The target is the ParB N-terminal domain-containing protein from Coriobacteriia.

Target sequence: MLISDIIPYDRNARHNERAIPKVAESIREFGLRGTIGLESRENPVIVFGHTRVAACKSLGWTEIPDSKIEFCDDLTPDQIRLARARIPRA

Starting nanobody, numbered sequentially along the chain: QVQLVETGGGLVQTGGSLRLSCKASGRTSIFYAMGWFRQAPGKERDFVAKIILDDDSTTYADSVKGRFTISRDNASNMVYLLMNNLKPEDTAVYYCAAGMADDDDLTEPEDYVYWGQGTQVTVSS

Co-folded model of the target and the binder:
Amino acid sequence: MLISDIIPYDRNARHNERAIPKVAESIREFGLRGTIGLESRENPVIVFGHTRVAACKSLGWTEIPDSKIEFCDDLTPDQIRLARARIPRA
Amino acid sequence: QVQLVETGGGLVQTGGSLRLSCKASGRTSIFYAMGWFRQAPGKERDFVAKIILDDDSTTYADSVKGRFTISRDNASNMVYLLMNNLKPEDTAVYYCAAGMADDDDLTEPEDYVYWGQGTQVTVSS
């Protein structure tokens, strides 16, 4: 799947700026071993893996192998919200 | 769907060892990290250790470094916590956790979506 076709979740509450270099180093050395989660094939909005997608892009990747893409058809709406959101700290 | 089940807790004397096990079942292909947290009576759930499933890199809380080892078996969906040189302050309920987040240090309970029910570890003096 082309990275340019993947839609970032624009209200991602998680912060990944510090994590991107660490994740990119891991991908450079070991490859992308886990999966990226998207809502559906028709609406490929990221559910999980924002940092891994950004890290792949920073390494100059243009595609993520289809074998590393999972669609979140078996996650409930609540589970999707938890994957994207962080419980606010009081 | 997703379940995490901890085993291996028990009573052990100071200086002793235990190995905790966590079996993951269901759609485990979505996990990025798995880890262990612990909760002593009257305290909040504290980070113990994590392993990143993409590269097997590990992180430990300072209080357990050199004594505890997290590891995993890809074939069996098992994560282990080997606890050596146990101390009374290690007494707690130990929780296995799993999540898909990859954009933080992953050392806070809020970074994890799935949790086991916990296993008691008691270290007697």
């Amino acid at each position: 799947m082309l990275i340019s076709d993947i839609i970032p979740y624009d209200r991602n509450a998680r912060h990944n700026e510090r994590a991107i270099p660490k994740v990119a180093e891991s991908i450079r050395e070991f490859g992308l071993r886990g999966t990226i989660g998207l809502e559906s094939r028709e609406n490929p909005v990221i559910v999980f893996g924002h940092t891994r997608v950004a890290a792949c892009k920073s390494l100059g990747w243009t595609e993520i192998p289809d074998s590393k893409i999972e669609f979140c058809d078996d996650l409930t709406p609540d589970q999707i919200r938890l994957a994207r959101a962080r419980i606010p700290r009081a | 769907q997703v379940q995490l089940v901890e085993t291996g807790g028990g009573l052990v004397q100071t200086g002793g060892s235990l190995r905790l096990s966590c079996k993951a079942s269901g759609r485990t292909s979505i996990f990025y990290a798995m880890g262990w947290f612990r909760q002593a009576p009257g305290k909040e759930r504290d980070f113990v250790a994590k392993i990143i499933l993409d590269d097997d890199s590990t992180t430990y809380a300072d209080s357990v470094k050199g004594r505890f080892t997290i590891s995993r078996d890809n074939a069996s969906n098992m994560v282990y916590l080997l606890m050596n040189n146990l101390k009374p302050e290690d007494t707690a309920v130990y929780y296995c956790a799993a999540g898909m987040a990859d954009d933080d240090d992953l050392t806070e309970p809020e970074d994890y979506v799935y949790w086991g029910q916990g296993t008691q570890v008691t270290v007697s003096s």

All structures here are models of the target with its binder, and the outcomes are predicted from them, not measured.

## Round 1: CDR2

With p.Leu53Phe and p.Asp56Arg, the nanobody is far inferior by the score to the starting design, which remains the reference. Both original CDR2 residues only graze target Arg33, and the variant has no reliable placement on the target. An arginine at 56 could repel Arg33, or the phenyl ring could crowd the loop.

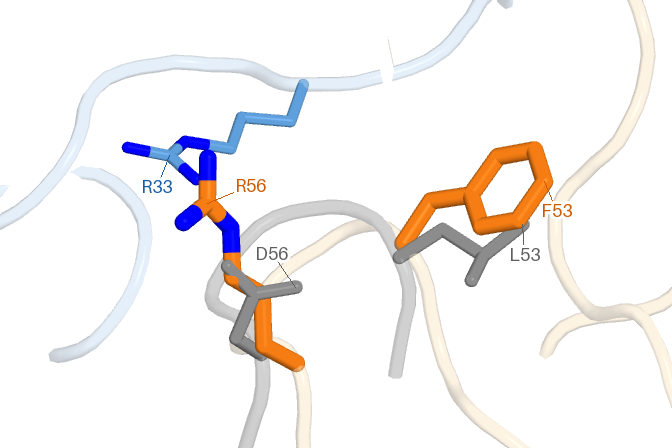
Binder mutations p.Leu53Phe and p.Asp56Arg near target Arg33, with old side chains gray, new ones orange and target residues blue. Dashes in these pictures mark polar contacts in a single prediction; the text follows the consensus of the predictions, so the two can differ.

## Round 2: CDR1 and CDR3

The mutations p.Arg27Lys and p.Val113Phe give a design much inferior by the score, and are dropped. In the reference, binder Arg27 forms salt bridges with target Glu70 and Asp74 and hydrogen-bonds to the backbone of Phe71, while binder Val113 rests against target Leu82. The variant's pose is uncertain. Lysine keeps the charge but lacks the broad guanidinium group, which may be needed to engage several partners at once.

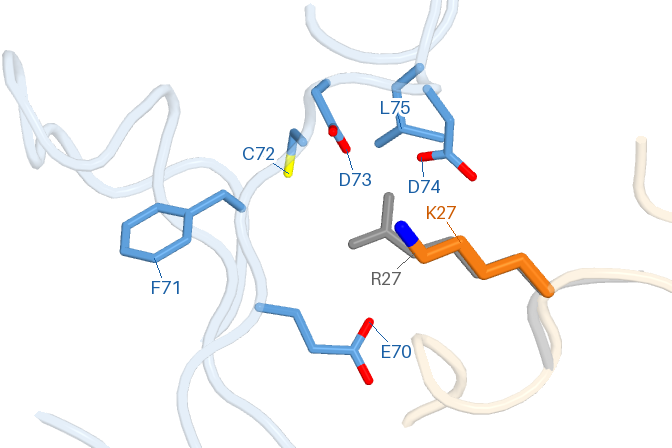
Binder p.Arg27Lys, overlaid on the earlier pose, near target Glu70, Phe71 and Asp74.

## Round 3: CDR1 and CDR2

Combining p.Ile30Arg with p.Asp55Asn makes the design far superior by the score, and it becomes the reference. Binder Ile30 lies against target Phe48. Arginine preserves that contact and adds salt bridges to target Glu70 and Asp74, although binder Ser29 loses its hydrogen bond to Glu70. Binder Asn55 keeps the aspartate's hydrogen bond to target Ser26 and its contact with Phe30, and fits more closely against Ser26. The new charge pairing is a plausible source of the gain, but neither mutation is tested alone.

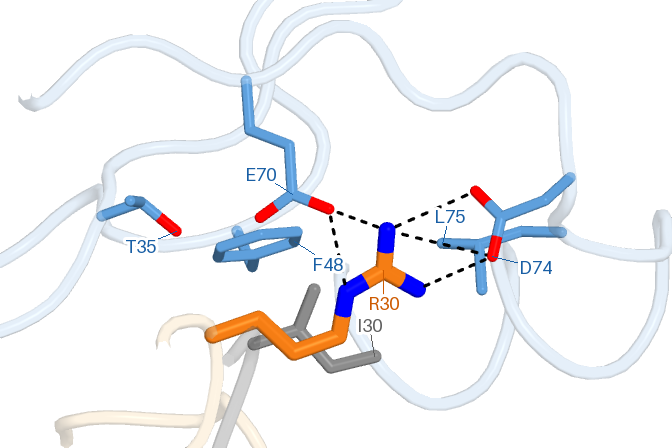
Binder p.Ile30Arg near target Phe48, Glu70 and Asp74.

## Round 4: CDR1

A variant carrying p.Arg30Tyr and p.Tyr32Phe is markedly inferior by the score, so the reference stands. No dependable pose emerges. Tyrosine at binder position 30 cannot form the salt bridges to target Glu70 and Asp74. Binder Tyr32, which lies against target Arg52, also loses its hydroxyl, and either change could contribute.

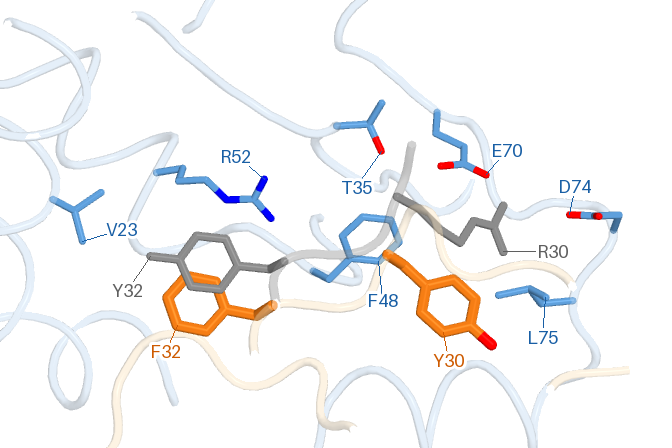
Binder p.Arg30Tyr and p.Tyr32Phe near target Phe48, Arg52, Glu70 and Asp74.

## Round 5: CDR1 and CDR3

After p.Arg30Val and p.Asp103Glu, the design is greatly inferior by the score and is set aside. Its position on the target is unresolved. Valine is short and uncharged, with nothing to offer the acidic target residues that pair with Arg30. Binder Asp103 only brushes target Arg14, His15, Ala19 and Thr51, so the change at 30 is the likelier cause.

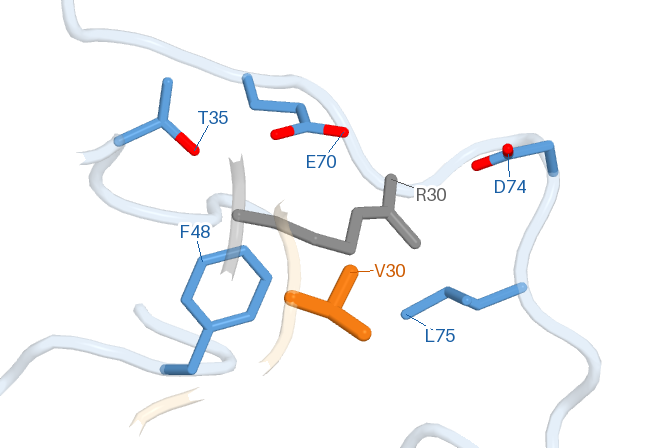
Binder p.Arg30Val near target Phe48, Glu70 and Asp74.

## Round 6: CDR2 and CDR3

The pair p.Asn55Asp and p.Asp104Trp is inferior by the score and is not retained. Binder Asp55 still meets target Phe30 but lacks the asparagine's hydrogen bond and packing with Ser26. Binder Asp104 skims target Arg18, Ala19 and Lys22, whereas tryptophan settles against Arg86 and Pro88. Binder Arg27 also stops packing against target Glu70. The ring's new contacts apparently do not offset these losses.

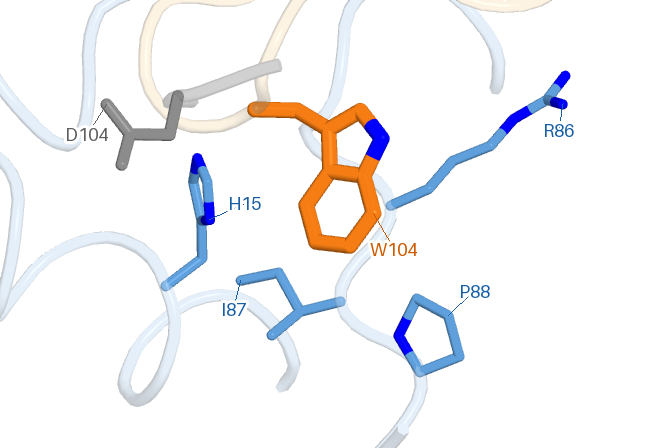
Binder p.Asp104Trp near target Arg86 and Pro88, with the old binder overlaid on the new pose.

## Round 7: CDR1 and CDR3

Introducing p.Tyr32Phe with p.Tyr112Arg leaves the design far inferior by the score, and the reference is unchanged. The models settle on no clear arrangement. Binder Tyr32 flanks target Arg52, but Tyr112 has no consistent contact to lose. Its replacement might alter the shape of CDR3, though the contacts do not explain the result.

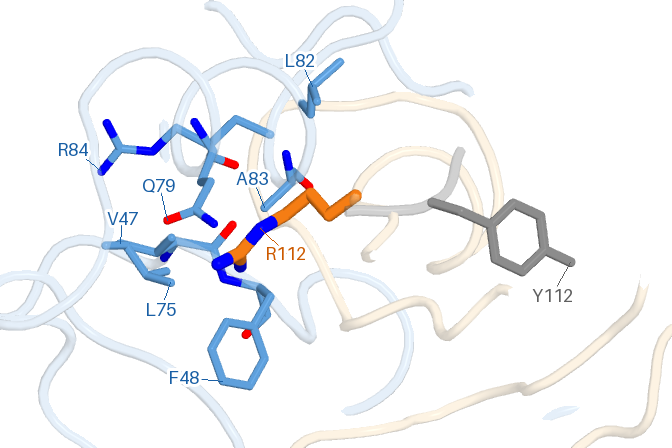
Binder p.Tyr112Arg, overlaid on the earlier pose, near target Phe48, Gln79 and Leu82.

## Round 8: CDR3

With p.Asp103Asn and p.Val113Leu, the design is superior by the score and takes over as the reference. Binder position 103 stays peripheral, with the asparagine lightly touching target Asn16 and Thr51. Binder Leu113 meets the same helical target residues as valine, Gln79 and Leu82. Its extra carbon may improve the fit, or a neutral residue may suit 103, but the contacts show no clear cause.

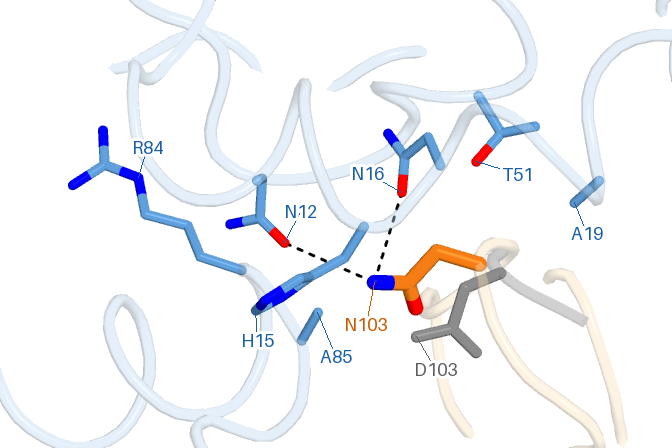
Binder p.Asp103Asn near target Asn16 and Thr51.

## Round 9: CDR1 and CDR3

Next come p.Tyr32Phe and p.Asn103Asp, which together are inferior by the score and are discarded. Binder Phe32 still lies against target Arg52, and Asp103 grazes target Asn16 and Thr51 as the asparagine does. The losses occur elsewhere: binder Asn55 no longer hydrogen-bonds to target Ser26, nor the backbone of binder Met100 to Arg52. These conservative mutations may thus shift the loops enough to disturb other contacts.

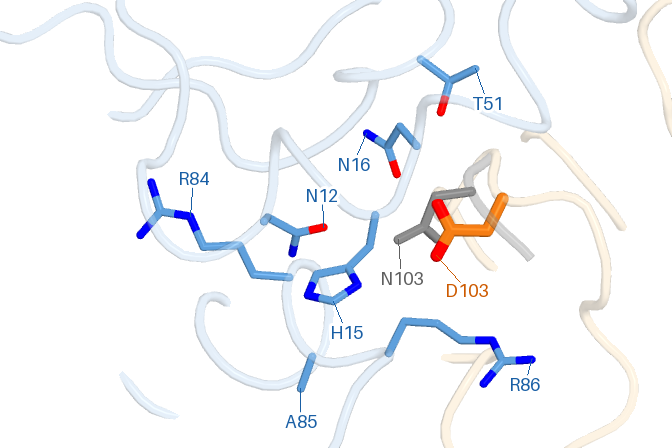
Binder p.Asn103Asp near target Asn16 and Thr51.

## Round 10: CDR1 and CDR3

The design bearing p.Tyr32Met and p.Met100Phe is much inferior by the score, and the reference holds. Binder Tyr32 and Met100 both engage target Arg52, through packing and a backbone hydrogen bond respectively, and Met100 also rests on target Phe48. The variant cannot be placed with confidence. Removing the ring beside Arg52 while replacing a flexible chain with a rigid ring may spoil the fit.

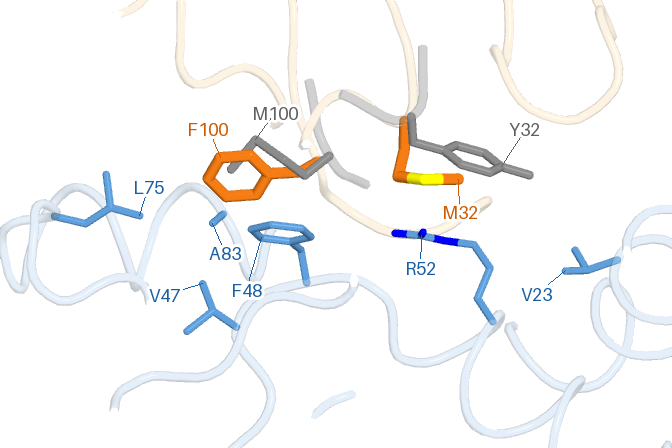
Binder p.Tyr32Met and p.Met100Phe near target Phe48 and Arg52.

## Round 11: CDR1 and CDR2

Together, p.Arg27Glu and p.Asp54Glu are inferior by the score by a wide margin, and neither is kept. The pose becomes uncertain. In the reference, binder Arg27 pairs with target Glu70, Asp73 and Asp74, so a glutamate here would be expected to turn attraction into repulsion. Binder Asp54 has only glancing contacts around target Arg33, and the effect of lengthening it cannot be separated.

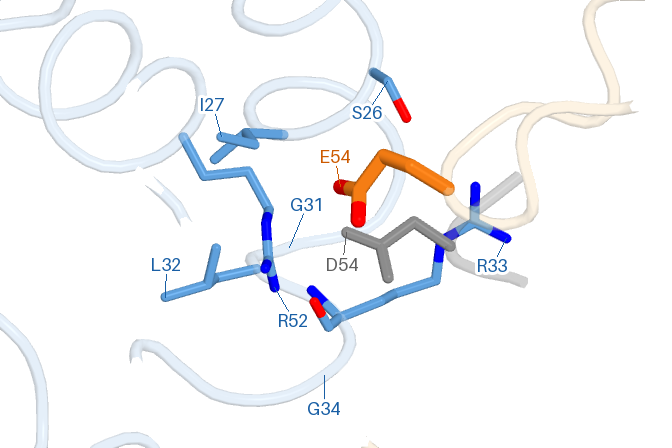
Binder p.Asp54Glu near target Gly31, Leu32 and Arg33.

## Round 12: CDR1

Applying p.Arg30Leu and p.Tyr32Pro yields a design far inferior by the score, which goes no further. It has no well-defined pose. Leucine might cover target Phe48 but cannot pair with Glu70 or Asp74. Proline removes the aromatic ring next to target Arg52 and restricts the backbone, possibly distorting CDR1.

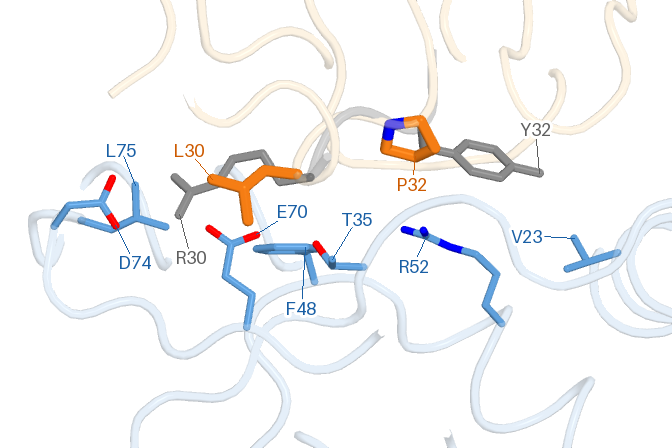
Binder p.Arg30Leu and p.Tyr32Pro, overlaid on the earlier pose, near target Phe48, Arg52, Glu70 and Asp74.

## Round 13: CDR1 and CDR3

With p.Tyr32Trp and p.Leu113Trp, the result is markedly inferior by the score, leaving the reference in place. Binder Tyr32 sits against target Arg52, and Leu113 against target Gln79 and Leu82. No reliable complex is modelled for the variant, perhaps because an indole is too bulky for one or both sites.

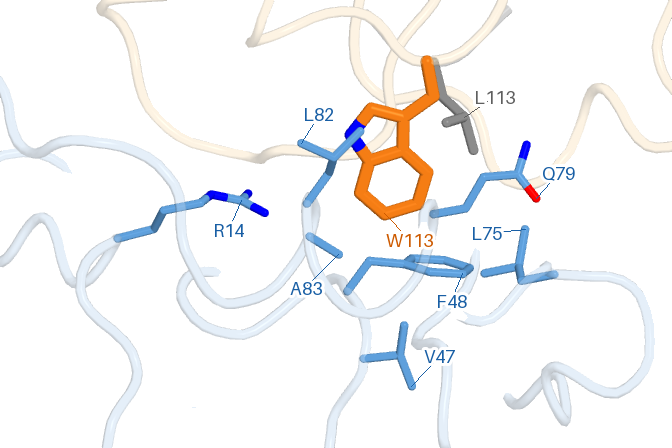
Binder p.Leu113Trp near target Gln79 and Leu82.

## Round 14: CDR2 and CDR3

The mutations p.Asn55Asp and p.Ala101Pro prove far inferior by the score and are not carried forward. The variant's placement is unclear. Binder Asn55 contacts target Ser26 and Phe30, but aspartate is compatible with a defined pose in earlier designs. Suspicion therefore falls on proline: binder Ala101 makes no steady contact, yet constraining it could displace the neighboring Met100 and Asp102, which hold target Arg52.

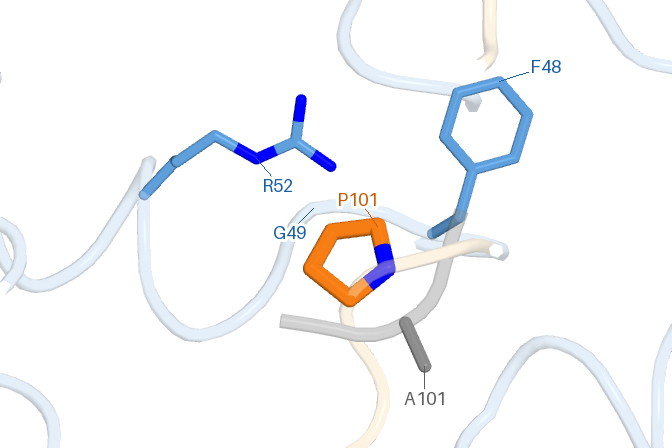
Binder p.Ala101Pro, overlaid on the earlier pose, near target Phe48, Gly49 and Arg52.

## Round 15: CDR1

A design with p.Arg30His and p.Tyr32Leu is greatly inferior by the score, so the reference persists. The models give no trustworthy pose. Histidine is shorter than arginine and mostly neutral at physiological pH, making it an unlikely salt-bridge partner for target Glu70 and Asp74. Leucine also takes away the flat ring that meets target Arg52.

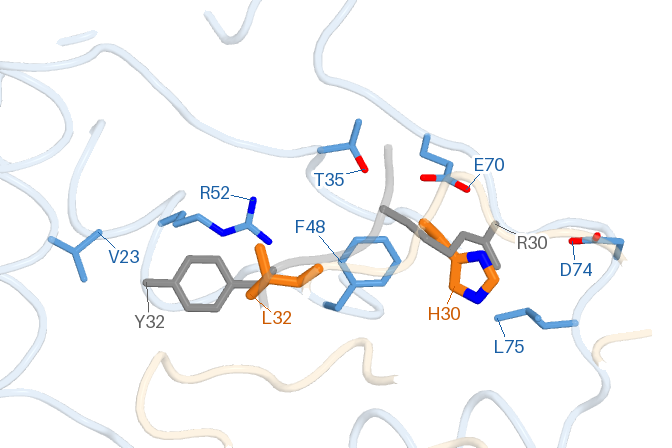
Binder p.Arg30His and p.Tyr32Leu near target Phe48, Arg52, Glu70 and Asp74.

## Round 16: CDR2 and CDR3

The combination of p.Asp54Gln and p.Asp104Arg is superior by the score and becomes the reference. Where binder Asp54 only skims the target, Gln54 hydrogen-bonds to the backbone of target Gly31 and Arg33, packs against Arg33 and bonds to it through its own backbone. Binder Asp56 gains a salt bridge to Arg33, while Asn55 loses its hydrogen bond to target Ser26. Binder Arg104 lightly touches target Leu82 and Arg84 to Arg86, where the aspartate has no steady partner. The glutamine's reach and hydrogen-donating amide offer the likelier explanation, although its effect is not isolated.

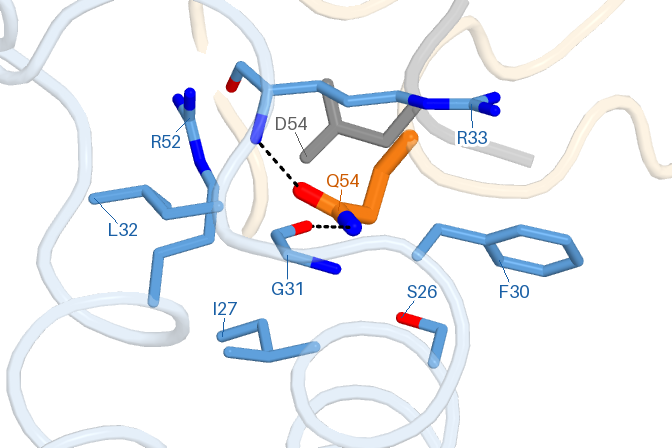
Binder p.Asp54Gln near target Gly31, Leu32 and Arg33.

## Round 17: CDR1 and CDR2

With p.Arg30His and p.Gln54Leu, the design is far inferior by the score, and the reference is kept. Binder His30 retains contact with target Phe48 but forms neither salt bridge. Binder Leu54 packs against target Ser26, Ile27 and Arg33 and keeps the backbone bond to Arg33, but loses the glutamine's side-chain hydrogen bonds. Binder Arg27 also loosens its hold on target Phe71, Asp73 and Asp74. Hydrogen bonds appear from binder Ser29, Asn55 and Arg104 to target Glu70, Ser26 and the Ala85 backbone, respectively, but seemingly cannot compensate.

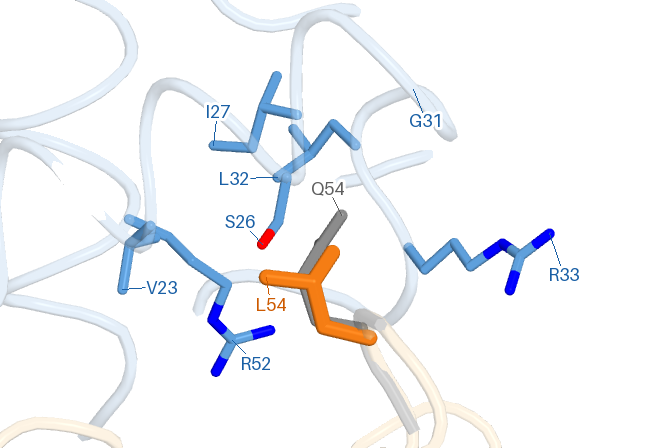
Binder p.Gln54Leu near target Ser26, Ile27, Gly31 and Arg33.

## The final design and the target's preferences

The best design is the reference from round 16, far superior by the score to the start and with a confidently predicted interface. It carries p.Ile30Arg, p.Asp54Gln, p.Asp55Asn, p.Asp103Asn, p.Asp104Arg and p.Val113Leu.

Final sequence: QVQLVETGGGLVQTGGSLRLSCKASGRTSRFYAMGWFRQAPGKERDFVAKIILQNDSTTYADSVKGRFTISRDNASNMVYLLMNNLKPEDTAVYYCAAGMADNRDLTEPEDYLYWGQGTQVTVSS

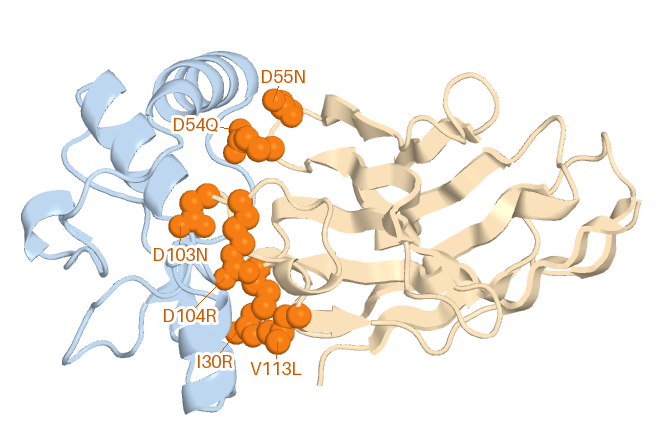
The final complex, with the target pale blue, the binder pale orange and side chains that differ from the start as orange spheres.

The predictions favor long, positive side chains facing the target's acidic patch of Glu70, Asp73 and Asp74. Binder Arg27 and Arg30 supply these, with Arg30 also covering target Phe48 and the Ser29 backbone bonding to target Thr35. In CDR2, they favor glutamine at 54 to reach the target backbone at Gly31 and Arg33, asparagine at 55 against Ser26 and Phe30, and aspartate at 56 to pair with Arg33.

Target Arg52 is held by the ring of binder Tyr32, the backbone of Met100 and the carboxylate of Asp102. Asp102, never mutated, also hydrogen-bonds along target His50 to Arg52. A medium-sized aliphatic residue appears to suit binder position 113 beside target Gln79, while Asn103 and Arg104 remain peripheral.

The predictions disfavor replacing either CDR1 arginine or Tyr32, placing large aromatic rings at 100 or 113, and introducing proline at 32 or 101. Because every mutation is tested with a partner, these preferences are inferences from pairs, best supported at positions 30 and 32, where several different replacements all accompany inferior designs.